Q: What surface of the target, a stress protein from Paenibacillus, does this nanobody cover?

A: It covers a helical stretch and the neighbouring strand, where hydrophobic side chains lie among acidic ones. Every structure and binding effect here is a prediction, and none of these binders has been made or tested.

Q: The target sequence is: MYEHLVLLKVKDSFTAEQREETVKKALAFKEEVPGILGISAGVIETENPQHKQGFALALRLTFEDKQACLHYDAHPAHQAFLKEVGPYIEEIIIADYPF

The starting nanobody is: QVQLQESGGGLVQAGGSLRLSCTASGRTARVFVMGWFRQAPGKDREFVAAINYGGSIKDNAGSVKGRFTISRDNAKNTVYLQMNSLKPEDTAVYYCAAQSGKVSGYESDYDYWGQGTQVTVSS

Predicted structure:
């Protein structure tokens, strides 16, 4: 199996409503993208600012294997997501690992 | 699996202009930050400018601010460096670089590098 973790820091202009809509769009990948075994996404509510470091959104995708994760990178659903959300993103942290 | 290809270098007279381009291919979803470094003969590589997908910019204000402008076209996965009022001291190999973090001037934060394009500014 292959894990894909993403933390997003977004511009202040990206409203609470847009953040919730982004979470919904990410969760929809489960039905749109082949090879996703599980997904979670949410607005980060970590209370300690030192632990949060200003990050607003988290995504976790569990893939069947690394090849499924690579196909996701290029998938039209993911590309549409990046086109819509990308202009509001200030920082990304990505952690990819097999398990 | 990210490839970066620079273009637009060459020979130009002092006071002239050049526009460098760099196009990313491969795993372009991992190319969130793109930027430029340069290396003059016998010198360390130095930061010029970087821009993220959202348009946030960092530049080397001490040496290039007001003369060089970075921009990007997200649809083409391409970053541009508009270089104006060129001086002989701008002569260097210009390297495109990319990474998935925050906009940074530190060479070590960049995971992907192009082969470089020569810029020569004659008097």
């Amino acid at each position: 199996m292959y894990e894909h973790l993403v933390l997003l820091k977004v511009k202040d202009s990206f409203t609470a409503e847009q953040r919730e809509e982004t979470v919904k769009k990410a969760l929809a990948f489960k039905e749109e993208v082949p090879g996703i075994l599980g997904i979670s996404a949410g607005v980060i509510e970590t209370e300690n600012p030192q632990h949060k470091q200003g990050f607003a959104l988290a995504l976790r995708l569990t893939f069947e294997d690394k090849q499924a994760c690579l196909h996701y990178d290029a998938h039209p659903a993911h590309q549409a997501f990046l086109k819509e959300v990308g202009p509001y993103i200030e920082e990304i942290i990505i952690a990819d690992y097999p398990f | 699996q990210v490839q970066l290809q620079e273009s637009g270098g060459g020979l130009v007279q002092a006071g002239g202009s050049l526009r460098l381009s760099c196009t990313a291919s491969g795993r372009t979803a991992r190319v969130f930050v793109m930027g430029w470094f340069r290396q003059a003969p016998g010198k360390d590589r130095e930061f010029v400018a970087a821009i993220n997908y959202g348009g946030s910019i960092k530049d080397n204000a001490g040496s290039v601010k007001g003369r060089f402008t970075i921009s990007r076209d997200n649809a083409k996965n391409t970053v541009y460096l508009q270089m104006n009022s060129l001086k002989p001291e701008d002569t260097a190999v210009y390297y495109c670089a990319a990474q998935s973090g925050k906009v940074s001037g530190y060479e070590s934060d960049y995971d992907y590098w192009g082969q470089g394009t020569q810029v020569t500014v004659s008097s």

How do they meet?

A: Binder loop CDR1 reaches from target Leu70 and Asp73 to the strand around Ile92. CDR2 meets target Lys11, Pro87 and Glu90, and CDR3 touches Glu91. Numbering is sequential along each chain, without an antibody scheme. Mutations are always in the binder, each round building on the template, the best design so far.

Q: Round 1 is R30N/Y53N/S100T. Binder Arg30 forms salt bridges with target Asp73 and Asp96 and touches Ile94, Tyr53 rests on target Gly86 and Pro87, and Ser100 grazes target Ile92. What happens?

A: The variant is far inferior by the score, with no reliable pose. Losing the positive charge or the ring could each be responsible.

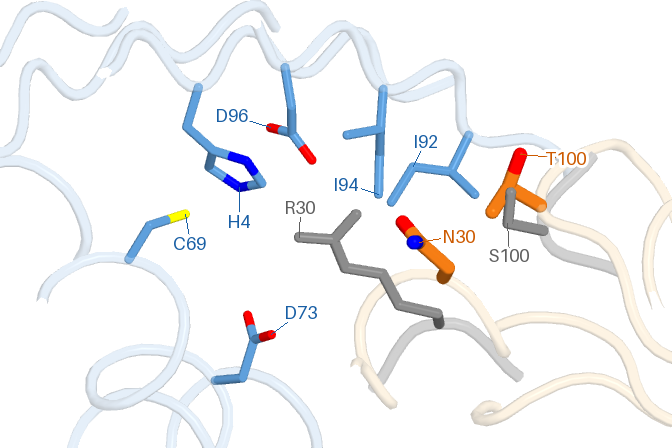
R30N and S100T near target Asp73, Ile92 and Asp96, with old side chains gray, new ones orange and target residues blue. Only one of the repeated predictions is pictured each time, with dashes for its possible hydrogen bonds; a bond that most other predictions lack is treated as absent in the text.

Q: Round 2 tries N52T/K102F. Binder Asn52 hydrogen-bonds to the backbone of target Glu90, and Lys102 lies against target Glu91.

A: The predicted effect is strongly negative, and the binder cannot be placed with confidence. Threonine may be too short for that bond, and phenylalanine offers an acidic neighbour no complementary charge.

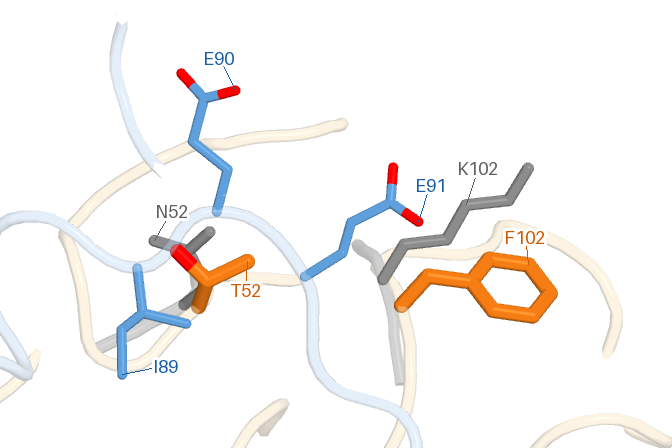
N52T and K102F beside target Glu90 and Glu91.

Q: What about A29V/G54S/D111A in round 3? Binder Ala29 brushes target Asp73, His78 and Leu82, Gly54 bonds through its backbone to target Lys11, and Asp111 has no steady contact.

A: The modelled interface improves, and this becomes the template. Val29 packs against target Asp73 and Leu82. Ser54 keeps the Lys11 bond, touches target Pro87 and hydrogen-bonds to the Ile89 backbone. Ala111 stays clear, while binder Gly101 gains a backbone-to-backbone bond with target Ile92. The closer fit probably helps, though no single mutation can take the credit.

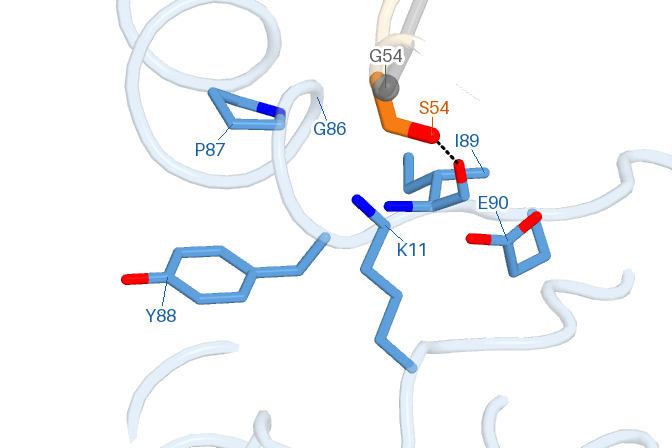
G54S among target Lys11, Pro87 and Ile89.

Q: Round 4 brings S54T/S56D. Binder Ser54 has those new contacts, and Ser56 hydrogen-bonds to target Glu90.

A: By the model, this variant is much less likely to bind. No dependable pose emerges. Aspartate may repel Glu90, and threonine's extra methyl may crowd position 54.

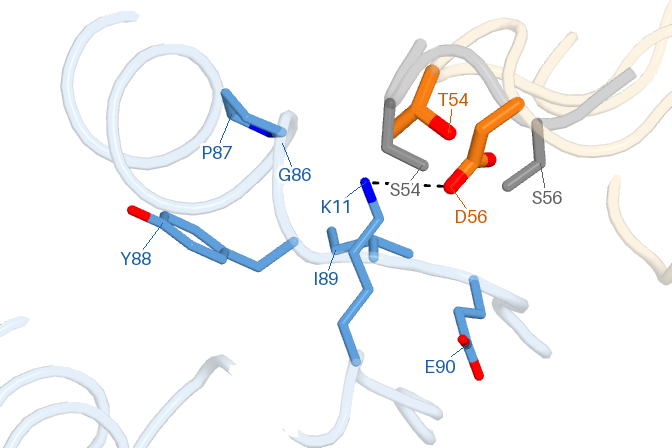
S54T and S56D near target Lys11, Ile89 and Glu90.

Q: Round 5 is V29N alone, where the binder's valine sits against target Asp73 and Leu82.

A: It is inferior by the score. Asn29 hydrogen-bonds to target Asp73 and touches His78, but leaves Leu82, and binder Gly101 loses its backbone bond. A polar bond seems a poor trade for hydrophobic packing here.

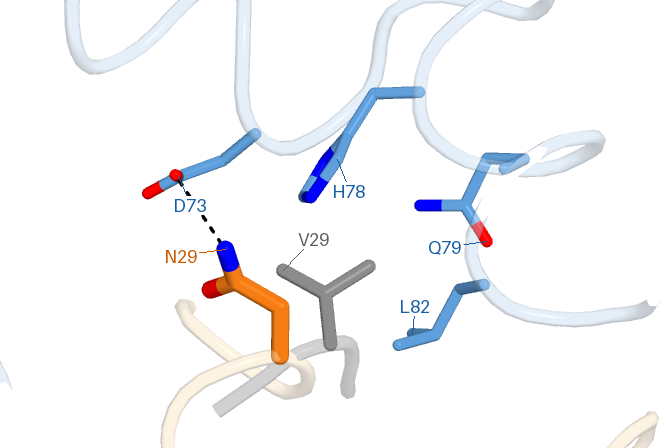
V29N beside target Asp73, His78 and Leu82.

Q: In round 6, S54I replaces the serine touching target Lys11, Pro87 and Ile89. How does it fare?

A: The modelled interface deteriorates sharply, leaving no trustworthy pose. Glycine and serine both fit here, so branched isoleucine is probably too bulky.

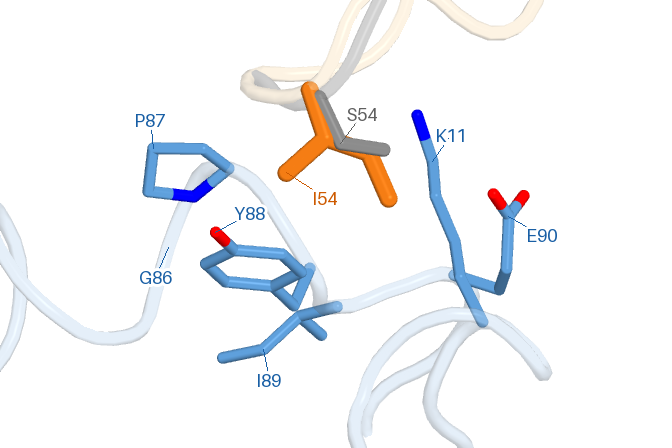
S54I laid onto the earlier design's pose, near target Lys11, Pro87 and Ile89.

Q: Round 7 combines N52R/S54Y/K102R. Binder Asn52 bonds to the backbone of target Glu90, Ser54 to that of Ile89, and Lys102 meets target Glu91.

A: The predicted effect is heavily negative, with no settled placement. Arginine might suit the acidic strand, but all three side chains grow, which may overcrowd it.

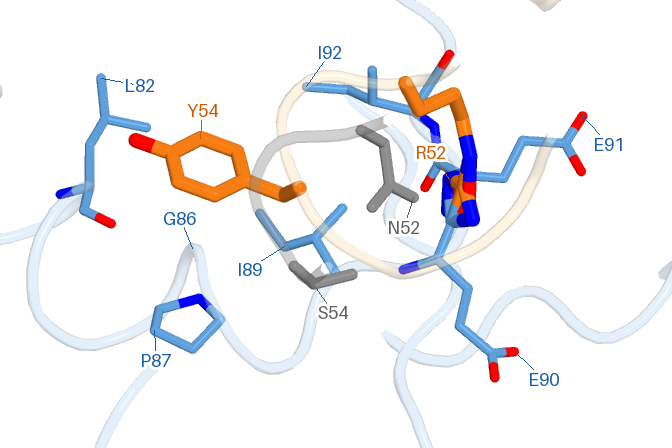
N52R and S54Y near target Pro87, Ile89 and Glu90.

Q: And S56T/Q99N in round 8? Binder Ser56 bonds to target Glu90, while Gln99 makes no lasting contact.

A: This design is superior by the score and is the new template. Thr56 keeps the bond, and Asn99 stays off the target. Binder Thr28 gains packing on target Leu82, while Val29 leaves target Asp73 and Arg30 loses its bridge to target Asp96. These contacts do not clearly explain the gain.

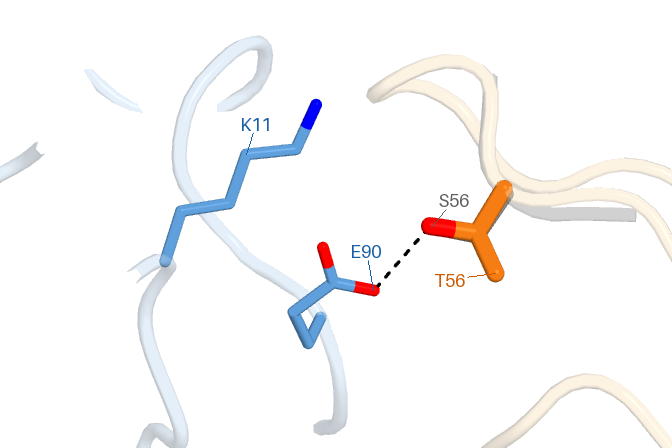
S56T beside target Lys11 and Glu90.

Q: Round 9 is Y53H/T56N/G101F. Binder Tyr53 covers target Gly86 and Pro87, Thr56 bonds to target Glu90, and Gly101 pairs with the backbone of target Ile92.

A: Binding becomes far less likely, by the model, and the pose is unresolved. A ring in place of glycine could push the backbones apart, though the other mutations may contribute.

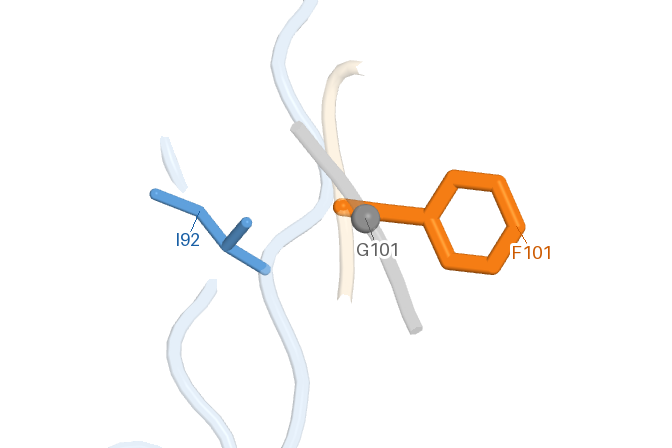
G101F next to target Ile92.

Q: Round 10 tries F32H/Y53F. Binder Phe32 packs against target Ile89, Glu90 and Ile92, and Tyr53 against target Gly86 and Pro87.

A: The result is far inferior by the score. Phe53 keeps the tyrosine's contacts, and His32 touches both isoleucines and bonds to the Ile89 backbone, but leaves Glu90. Binder Arg30 regains target Asp96, and Thr28 loses target Leu82. A polar ring may suit this hydrophobic patch poorly, though the missing tyrosine hydroxyl could also matter.

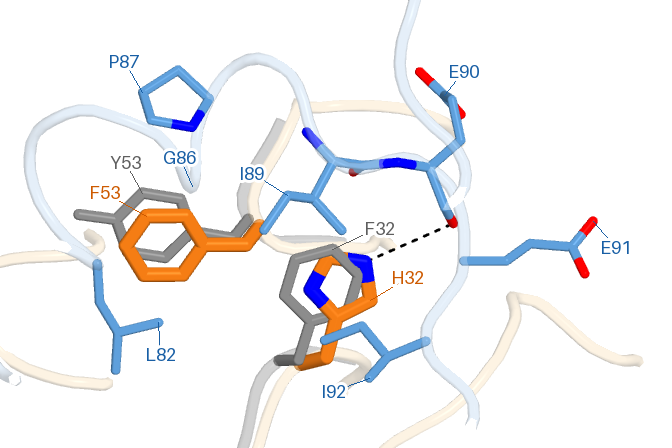
F32H and Y53F near target Pro87, Ile89 and Ile92.

Q: What of R27I/Y53V/S100I in round 11? Binder Arg27, initially on target Leu70 and Asp73, now has no steady partner. Tyr53 lies on target Pro87 and Gly86, and Ser100 skims target Ile92 and Ile94.

A: The modelled interface deteriorates severely, and no convincing pose remains. Losing the ring or crowding the strand are both plausible causes.

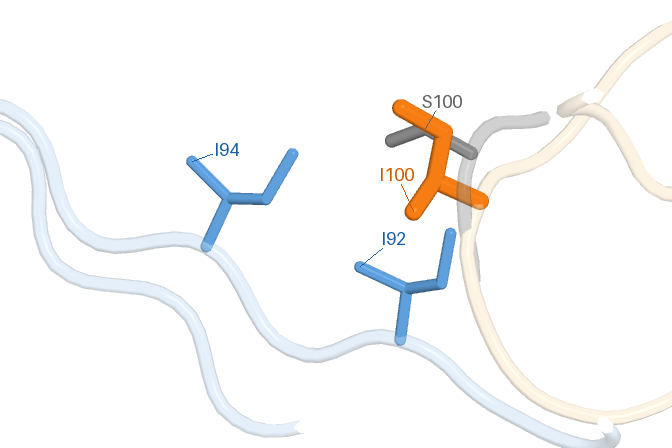
S100I laid onto the earlier design's pose, by target Ile92 and Ile94.

Q: Round 12 is F32Y/Y53M, again changing the binder's rings on target Ile89, Glu90 and Ile92, and on Gly86 and Pro87.

A: The predicted effect is negative. Tyr32 retains only target Ile92, and Met53 only Gly86. Binder Val29 and Arg30 recover target Asp73 and Asp96 respectively, and Ser54 bonds to target Glu90, but Thr28 loses target Leu82. The lost hydrophobic packing probably outweighs the gains.

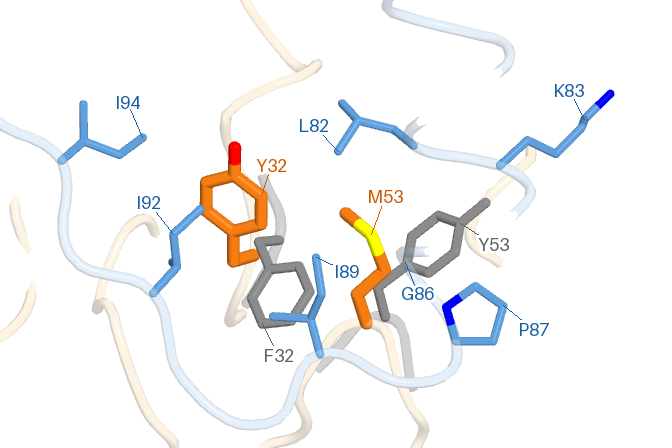
F32Y and Y53M near target Gly86, Pro87 and Ile92.

Q: Round 13 makes R27G, at the binder arginine that lacks a steady contact.

A: The design is more likely to bind, by the model, and takes over as template. Gly27 only grazes target Asp73, while binder Thr28 shifts from target Leu82 to Gln79. Removing a long, idle side chain may let the loop settle differently.

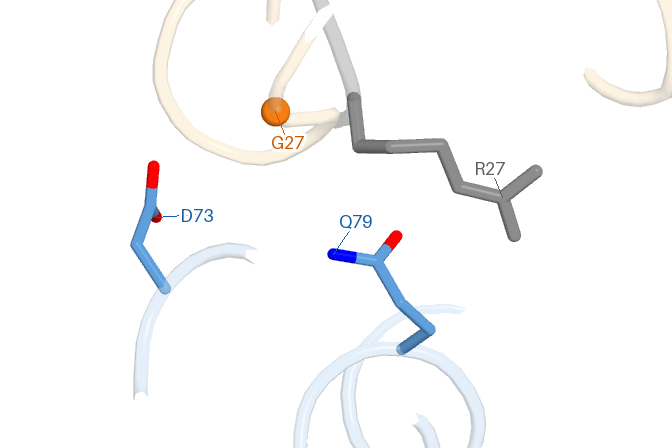
R27G near target Asp73 and Gln79.

Q: Round 14 is G27K/F32G/T56S. Binder Gly27 brushes target Asp73, Phe32 covers target Ile89, Glu90 and Ile92, and Thr56 bonds to Glu90.

A: By the score it is greatly inferior, and its placement is uncertain. Earlier templates carried serine at 56 and a long basic residue at 27, so the missing phenylalanine is the main suspect.

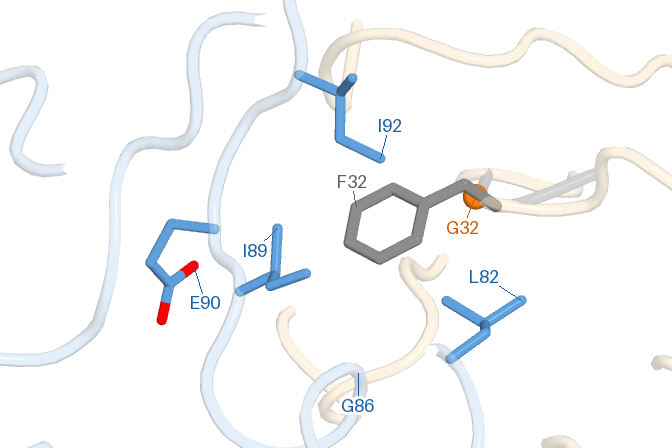
F32G laid onto the earlier design's pose, facing target Ile89, Glu90 and Ile92.

Q: How about S54D/S100Y/G101S in round 15? Binder Ser54 meets target Lys11, Pro87 and Ile89, Ser100 skims target Ile92 and Ile94, and Gly101 bonds to the Ile92 backbone.

A: The predicted effect is very negative, without a credible pose. Each mutation adds bulk where room may be scarce, and aspartate brings negative charge near target Glu90.

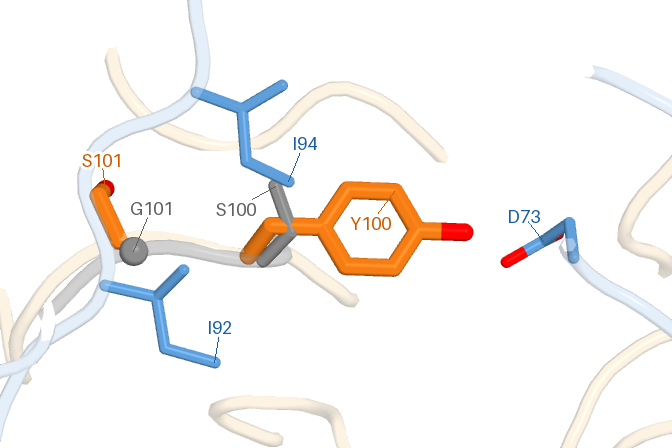
S100Y and G101S laid onto the earlier design's pose, near target Ile92 and Ile94.

Q: Round 16 tries G27H, at the binder glycine just touching target Asp73.

A: The modelled interface is about as good as before, so the template stays. His27 packs against target Gln79 and Lys83, with a backbone bond to Gln79. Binder Thr28 trades target Gln79 for a bond to Asp73, and Tyr53 reaches target Lys83. The extra contacts bring no clear predicted benefit.

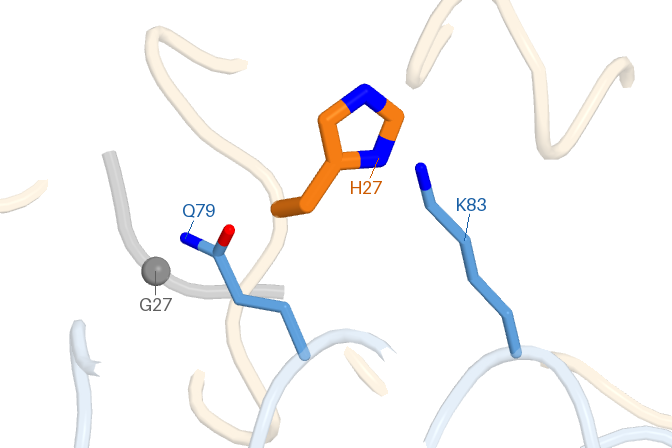
G27H by target Gln79 and Lys83, with the old binder laid onto the new pose.

Q: Round 17 is T56V, where the binder's threonine hydrogen-bonds to target Glu90.

A: The model makes this variant less likely to bind. Val56 hardly reaches Glu90, binder Phe32 loses it too, and Thr28 leaves target Gln79. Valine has nearly threonine's shape, which points to the hydroxyl as the useful part.

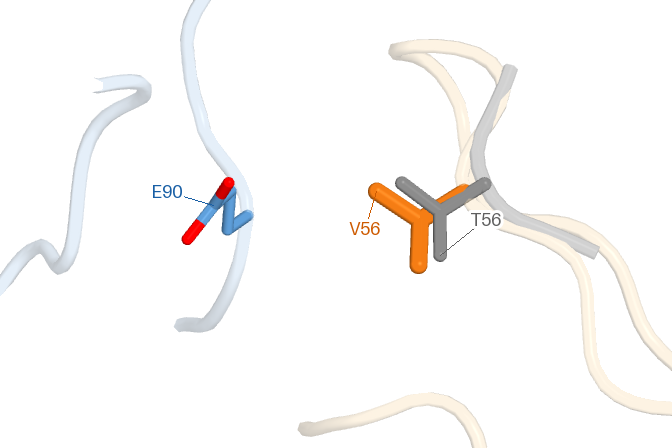
T56V beside target Glu90.

Q: Round 18 applies S54I to the current template, whose serine still meets target Lys11, Pro87 and Ile89.

A: The modelled interface deteriorates drastically, again with no reliable pose. Changes elsewhere have apparently made no room for isoleucine.

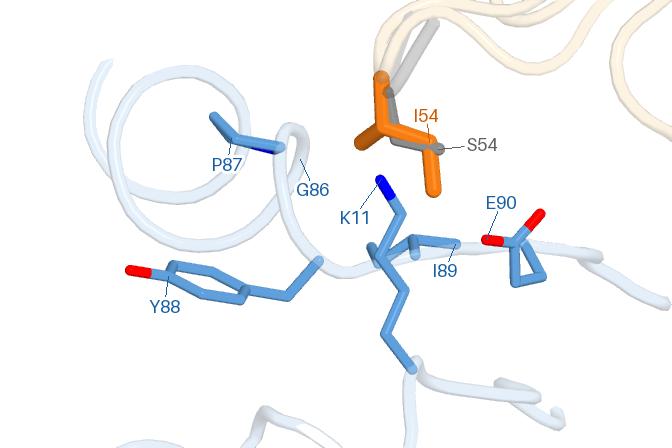
S54I laid onto the earlier design's pose, among target Lys11, Pro87 and Ile89.

Q: Which design comes out best?

A: The round 13 design, carrying R27G/A29V/G54S/S56T/Q99N/D111A. It is far superior to the start by the score, with a confidently predicted interface. Its sequence is: QVQLQESGGGLVQAGGSLRLSCTASGGTVRVFVMGWFRQAPGKDREFVAAINYSGTIKDNAGSVKGRFTISRDNAKNTVYLQMNSLKPEDTAVYYCAANSGKVSGYESDYAYWGQGTQVTVSS

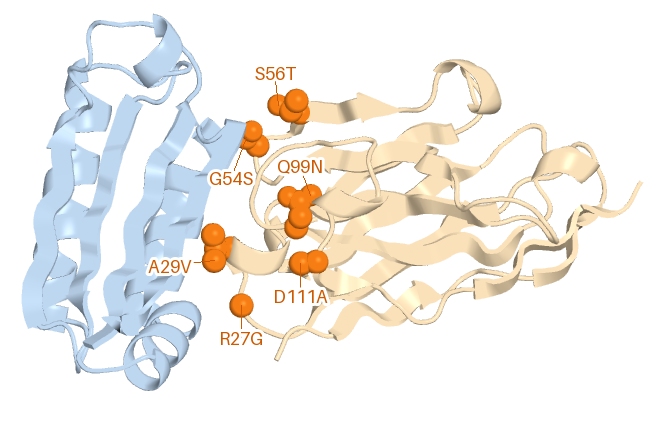
The whole final complex, target pale blue and binder pale orange, with side chains that differ from the start as orange spheres.

Q: What does this target want from a binder?

A: Along the strand, the predictions favor binder Phe32 on target Ile89, Glu90 and Ile92, a small Ser54 by target Lys11, Pro87 and Ile89, and a hydroxyl at 56 for target Glu90. The best design also keeps Asn52 on the Glu90 backbone, Gly101 paired with Ile92 and Lys102 against target Glu91.

On the helical side, they favor binder Val29, finally resting on target His78, and glycine or histidine at 27. Binder Thr28 bonds to target Gln79, Arg30 bridges to target Asp73, and Tyr53 covers target Leu82, Gly86 and Pro87.

Binder positions 30, 32, 52, 53 and 100 to 102 change only in combinations, so their individual needs are less certain. The clearest things to avoid are bulk at 54, asparagine at 29 and losing the hydroxyl at 56. More tentatively, the predictions argue against acids near target Glu90, crowding the strand from CDR3, and replacing the rings at 32 and 53.